# Mutating a minibinder against a Streptomyces DUF6193 protein

The target is a DUF6193 family natural product biosynthesis protein from Streptomyces, or possibly one domain of it.

Target sequence: MERSQEEAWAETLEASRPPHENDWDAAFWPLLEAASHNELFRSMYPWRSMNQFYPSEVDDMRDRHEPFPSIAAGLGGYSVMAHPVTSGILLFETTDPTEAVRFAAEKILRIIGETRHP

The starting minibinder, 73 residues long: MSEEEREEIRKKLKNYLWVVLRFAPSFKFGPEDVTDELLDKYADKLIEKYPDELEEYVDDPFEIEDMIKEVLQ

The two are predicted to dock like this:
Amino acid sequence: MERSQEEAWAETLEASRPPHENDWDAAFWPLLEAASHNELFRSMYPWRSMNQFYPSEVDDMRDRHEPFPSIAAGLGGYSVMAHPVTSGILLFETTDPTEAVRFAAEKILRIIGETRHP
Amino acid sequence: MSEEEREEIRKKLKNYLWVVLRFAPSFKFGPEDVTDELLDKYADKLIEKYPDELEEYVDDPFEIEDMIKEVLQ
């Protein structure tokens, strides 16, 4: 039985919680915390690669096919990147992790509505 | 790998590296150090070391994460 989204979030938050020994984890935490309070993101799985947050509907990255934006965290800001991140297309940039989460969530909802709405 | 495919992969790697490095408060780089020349250097190094893997997986950040980390060390 695969993890529920609730289980995935609990594990991810516990593993990522301060104190942090490096600047990457320290910069990433405010983004993860902000996402943890967003209803759409709580309904998905919270994946991370390096400094980048990847919300996904599946608990198995091998099956991930969603064209959802990702959010890159760093010192001085957060960048919402279009899928795929290798396209280099920056959709939105802000110093506020809550703004980044809100923008990405709105984009994801639009994508879902466009691809799944009859 | 064809020359066209290699150049496409190279461009994708530079875009990805820019996302990683521009925010990296690393022991190695300040923000002003992330130049096109630096991105070229690491993209070329990656292709030289992992050509078959990148041909298949360049668009998947979870598949290439370890390759990136190894080259950046």

The site centers on target strands carrying W47, S49, Q52, Y54, A72 and M81. Around them lie the target's M50, in a loop, and helical stretches bearing W24, V85 and T86. The binder meets this surface with helices 1 and 4 and their neighboring loops.

All structures and outcomes here are computed, and none has been confirmed by experiment. Each round mutates the parent sequence, meaning the best binder so far.

## Round 1: Y16F and A24G

In helix 1, binder Y16 hydrogen-bonds to target Q52 and rests against V85. Binder A24, in the following loop, touches target W24. The calculation sees essentially no change, so the parent sequence stays.

F16 loses the hydrogen bond but adds target M50, while G24 makes no steady contact. Small gains and losses may cancel.

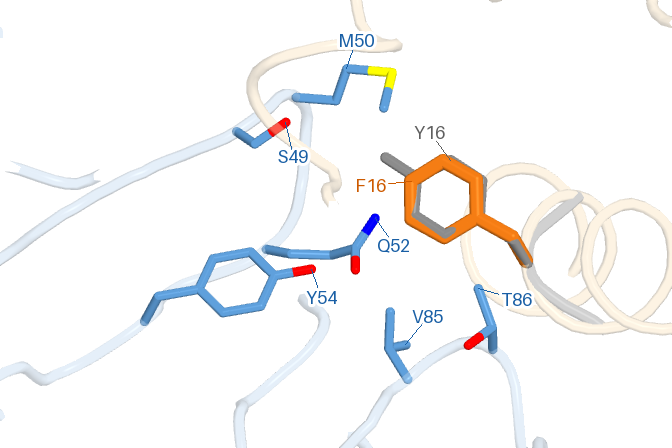
Y16F near target M50, Q52 and V85, with the old side chain gray, the new one orange and target residues blue. Throughout, dashed lines are the polar contacts of just the one model drawn; a bond that most other predictions lack is treated as absent in the text.

## Round 2: P25F and D59A

Both are loop positions: P25 lies against target D23, W24 and L75, and D59 hydrogen-bonds to target T86. The result is a large predicted loss.

The variant cannot be placed confidently on the target. Losing proline's rigidity or aspartate's hydrogen bond could be responsible.

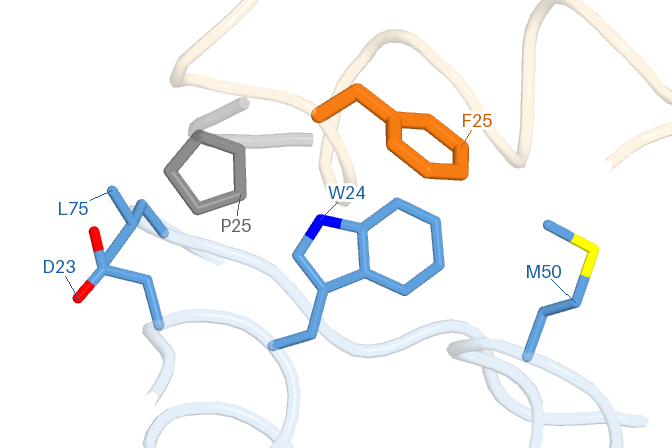
P25F laid onto the parent's pose, near target D23, W24 and L75.

## Round 3: F23T and A24W

F23 ends helix 1 and covers target A73, G74, G77 and S79, while A24 meets target W24. The pair is favored by the calculation and enters the parent sequence.

T23 hydrogen-bonds to target Q52 and fits against A72 through G74. The binder's new W24 meets the target's W24. A small polar group may suit the strands, and tryptophan offers more packing surface, but neither mutation is tested alone.

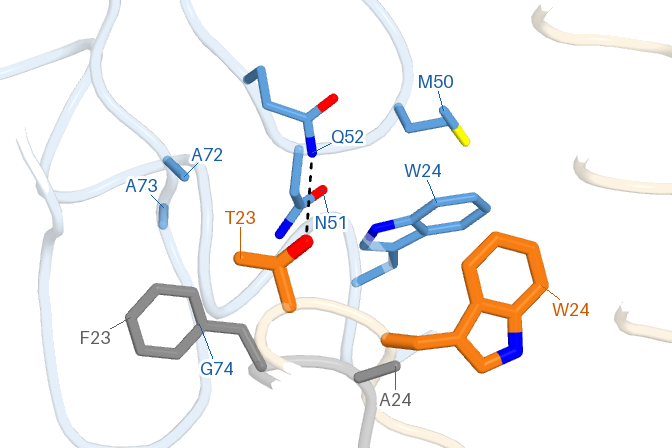
F23T and A24W with target W24, Q52 and A72 through G74.

## Round 4: R22A and P61Q

R22 in helix 1 forms a salt bridge with target E93, and P61 in helix 4 touches target Y54. These mutations are predicted to diminish binding sharply.

A22 has no steady partner, while Q61 hydrogen-bonds to target Y54 and reaches V85. That bond apparently cannot repay the loss of the charge pair, the rigid proline, or both.

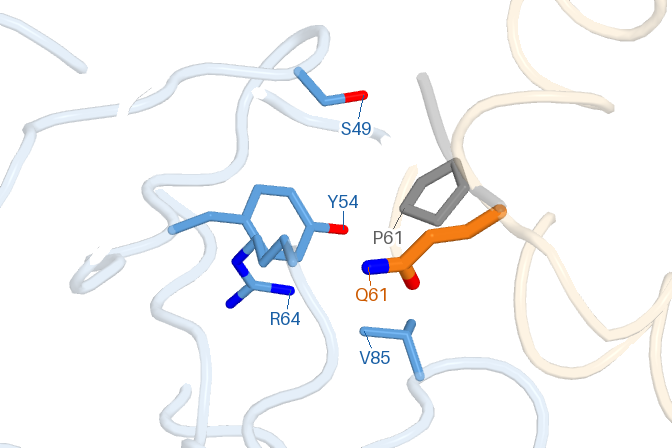
P61Q beside target S49, Y54 and V85.

## Round 5: N15I and F62K

N15 in helix 1 hydrogen-bonds to the backbone of target T86 and S87. F62 in helix 4 nestles among target W47, R48, S49, Y54 and M61. The variant is far inferior by the score.

I15 stays in contact without those bonds, and K62 retains only target W47. Each replacement seems mismatched: a hydrocarbon facing polar backbone, and a charge in a largely hydrophobic pocket.

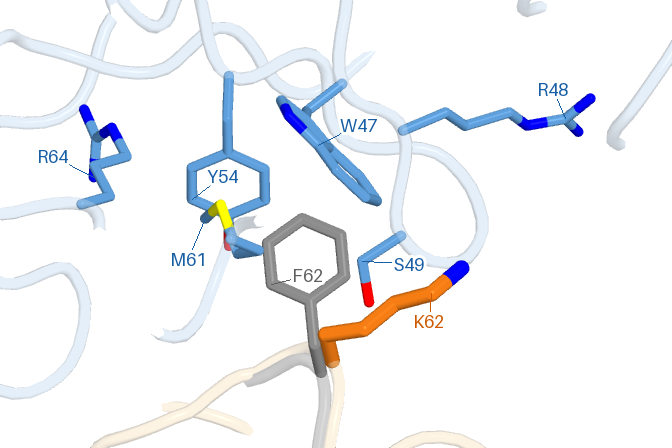
F62K among target W47, R48, Y54 and M61.

## Round 6: Y16I and V19N

Y16 touches target M50 and V85 and bonds to Q52. One helical turn along, binder V19 contacts target Q52 and M81. The calculation strongly disfavors the pair.

I16 reaches only target T86, while N19 bonds to target Q52 and still touches M81. The new bond probably cannot replace the lost nonpolar packing.

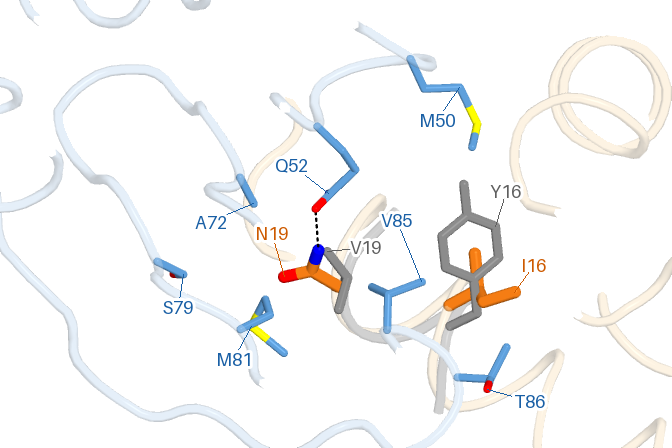
Y16I and V19N near target Q52, M81, V85 and T86.

## Round 7: N15V and T23H

N15 bonds to the target backbone at T86 and S87, and binder T23 bonds to target Q52. Changing both brings a predicted loss.

V15 touches target T86 and G88 without hydrogen bonds. H23 lies by target G74 and G76, making a backbone-to-backbone bond with L75. Giving up the original polar contacts plausibly outweighs this addition.

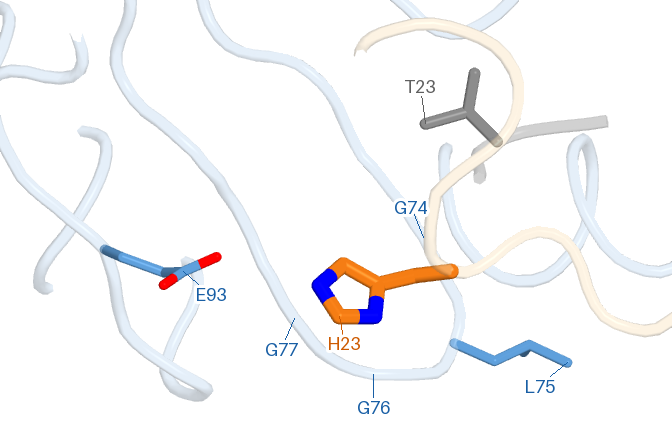
T23H near target G74, L75 and G76, with the parent laid onto the new pose.

## Round 8: Y16S and T23N

Y16 and T23 both bond to target Q52, and the tyrosine also spans target M50 and V85. This variant is heavily disfavored by the calculation.

S16 only grazes target V85 and T86, and N23 keeps just target A72. Serine is probably too short to substitute for the ring, although contacts also shift along binder helix 4.

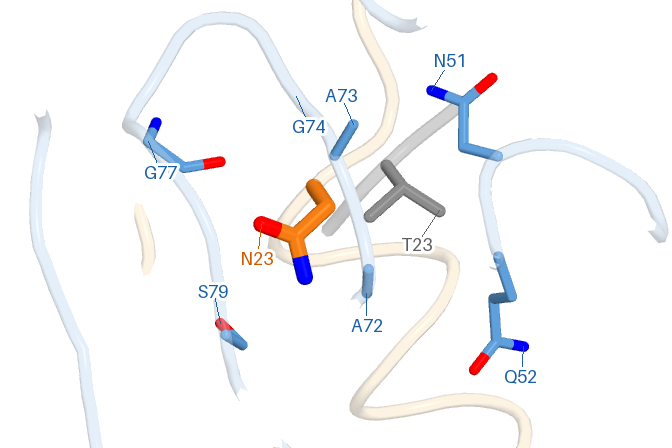
T23N beside target N51, Q52 and A72.

## Round 9: D59L and E63R

D59 bonds to target T86, while E63 in helix 4 merely brushes target R62. A large predicted loss follows.

No reliable binding arrangement emerges. Leucine cannot make aspartate's bond, and the new arginine may repel target R62. Round 2 also replaces D59 and ends similarly, which implicates that residue without isolating it.

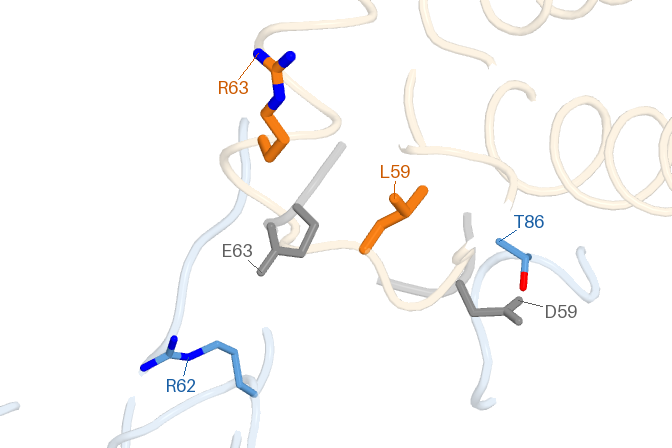
D59L and E63R laid onto the parent's pose, near target R62 and T86.

## Round 10: P25W and I68W

P25 rests on target D23 and W24, and I68 in helix 4 touches target M50. The double tryptophan variant is inferior by the score.

W25 finds no steady contact, while W68 still meets target M50. The larger rings gain no new partners, and proline may be better at shaping the loop.

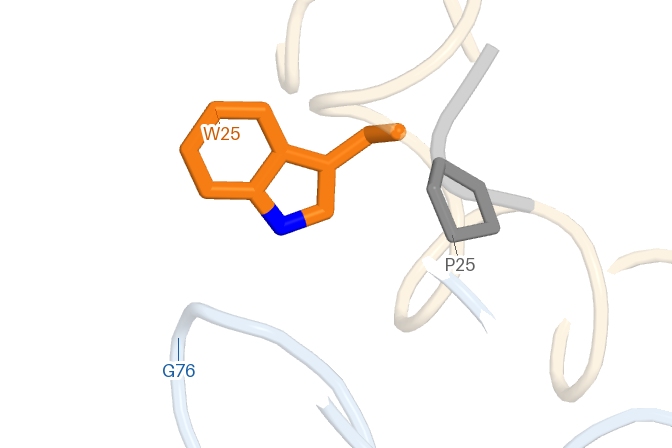
P25W near target G76, with the parent laid onto the new pose.

## Round 11: Y16R and F62Y

Y16 contacts target M50, Q52 and V85, while F62 occupies the pocket around target W47 and Y54. Predicted binding drops steeply.

R16 keeps the bond to target Q52 but loses M50. Y62 retains most of the pocket but loses target Y54. Added polarity may hurt at either spot, though these modest contact changes do not fully explain the drop.

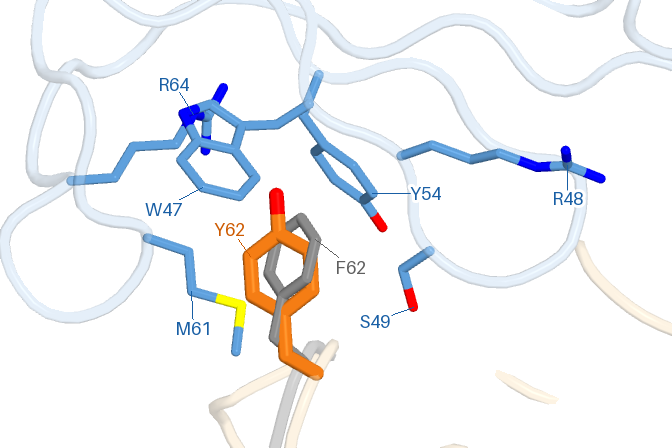
F62Y among target W47, S49, Y54 and M61.

## Round 12: K12S and E65L

K12 in helix 1 leans on target T86. E65 in helix 4 hydrogen-bonds to target S49 and touches M50. By the score, the variant is far inferior.

Its placement on the target is uncertain. Leucine cannot supply glutamate's hydrogen bond and serine lacks lysine's reach, so either could contribute.

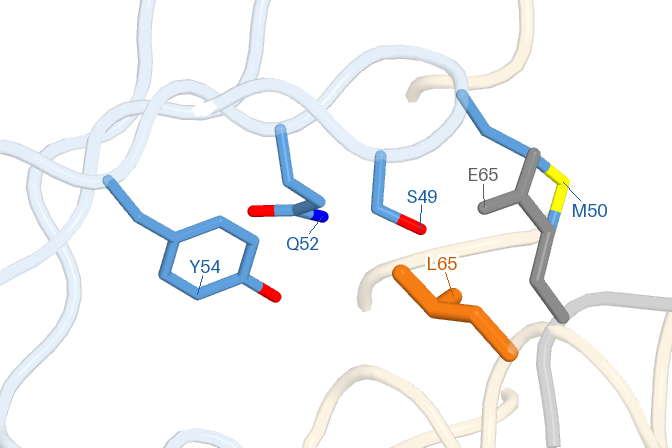
E65L near target S49, M50, Q52 and Y54.

## Round 13: N15V and K69I

N15 bonds to the backbone of target T86 and S87, and K69 in helix 4 lies against target M50. The calculation returns a large loss.

I69 preserves the methionine contact, but V15 loses the bonds and binder T23 slips off target A73 and G74. The missing asparagine is a likely contributor.

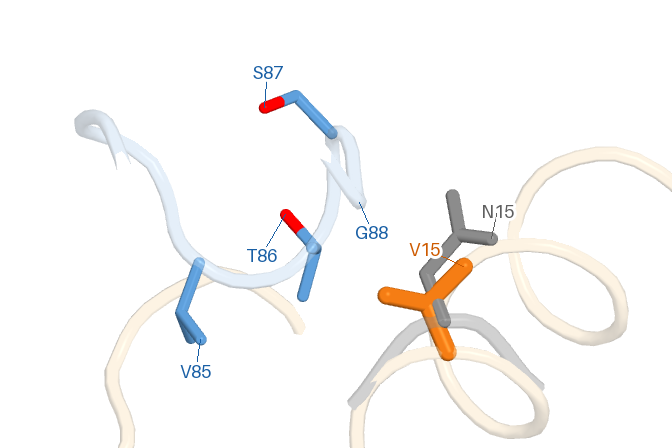
N15V beside target T86, S87 and G88.

## Round 14: V19L and I68V

V19 touches target Q52 and M81, and I68 touches target M50. Together the mutations are predicted to boost binding, and both join the parent sequence.

L19 keeps its partners and adds target A72, while V68 has no steady contact. Leucine's extra reach may fill space over the strands, though its effect cannot be separated from that of I68V.

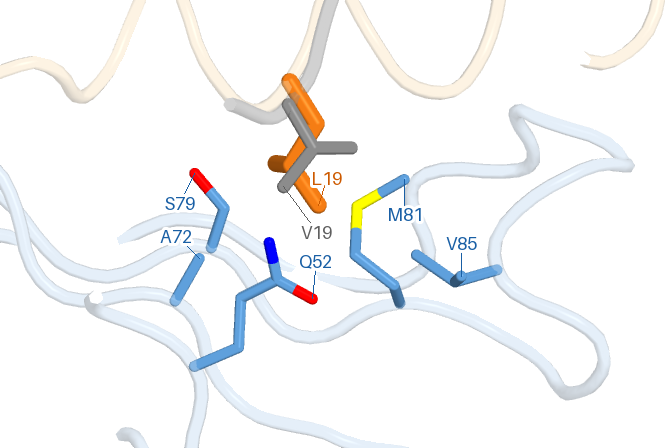
V19L with target Q52, A72 and M81.

## Round 15: E5V and F27K

E5 in helix 1 has no steady target contact, and loop residue F27 only skims target L75. The result is a predicted gain, and both mutations are carried forward.

V5 and K27 remain just as peripheral. Target Q52 now packs against binder Y16 instead of L19, but the contacts offer no clear explanation for the gain.

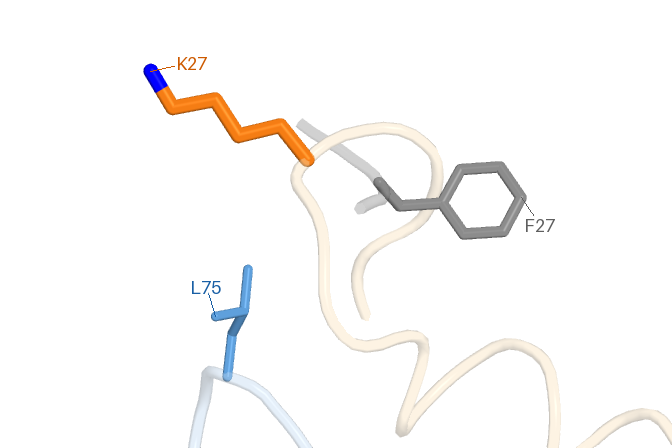
F27K near target L75.

## Round 16: N15G and T23H

N15 still bonds to target T86 and S87. T23 now touches target A72 and bonds through its own backbone to target N51. The pair is strongly disfavored by the calculation.

H23 spreads across the strands and adds bonds to target S79 and the G77 backbone, while G15 scarcely reaches the target. Glycine removes asparagine's bonds and may loosen helix 1, plausibly outweighing the new contacts.

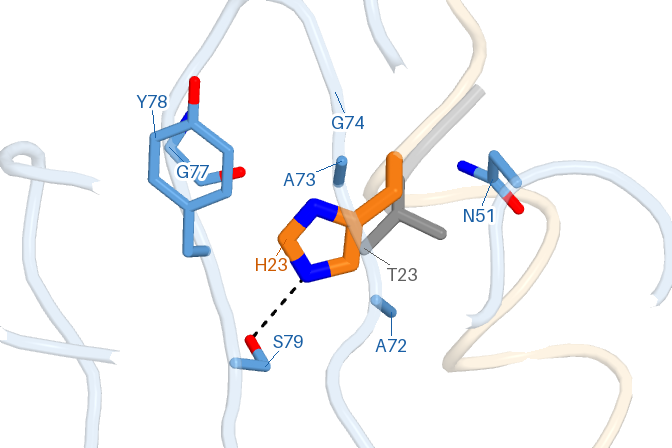
T23H among target N51, A72, G77 and S79.

## What the predictions favor

The best design comes from round 15 and carries E5V, V19L, F23T, A24W, F27K and I68V. It is far superior to the start by the score, and its interface is predicted with confidence.

Final sequence: MSEEVREEIRKKLKNYLWLVLRTWPSKKFGPEDVTDELLDKYADKLIEKYPDELEEYVDDPFEIEDMVKEVLQ

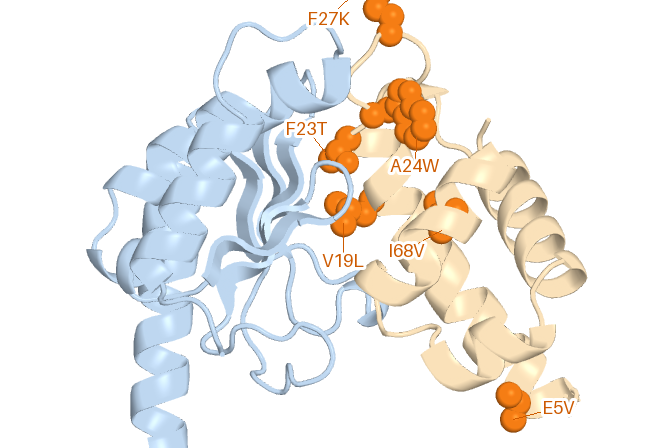
The final complex, with the target pale blue, the binder pale orange and side chains that differ from the start as orange spheres.

Because every round pairs two mutations, preferences at single positions are inferences. On binder helix 1, the predictions favor asparagine at 15 to bond with the target backbone, an aromatic ring at 16 over target Q52 and V85, and leucine at 19 against target A72 and M81. They also favor arginine at 22 opposite target E93 and a compact threonine at 23. In the next loop, tryptophan at 24 and proline at 25 suit the target's W24.

On the binder's other contact surface, the favored designs keep D59 and E65 as hydrogen-bond partners for target T86 and S49. They also keep a rigid proline at 61 and phenylalanine at 62, in the pocket lined by target W47, Y54 and M61.

The predictions argue against replacing binder N15, D59 or E65 with nonpolar residues, putting small or charged side chains at 16, or adding polarity at 19 or 62. New hydrogen bonds appear in several disfavored variants, so the better computed route is to preserve the existing anchors and adjust side-chain size around them.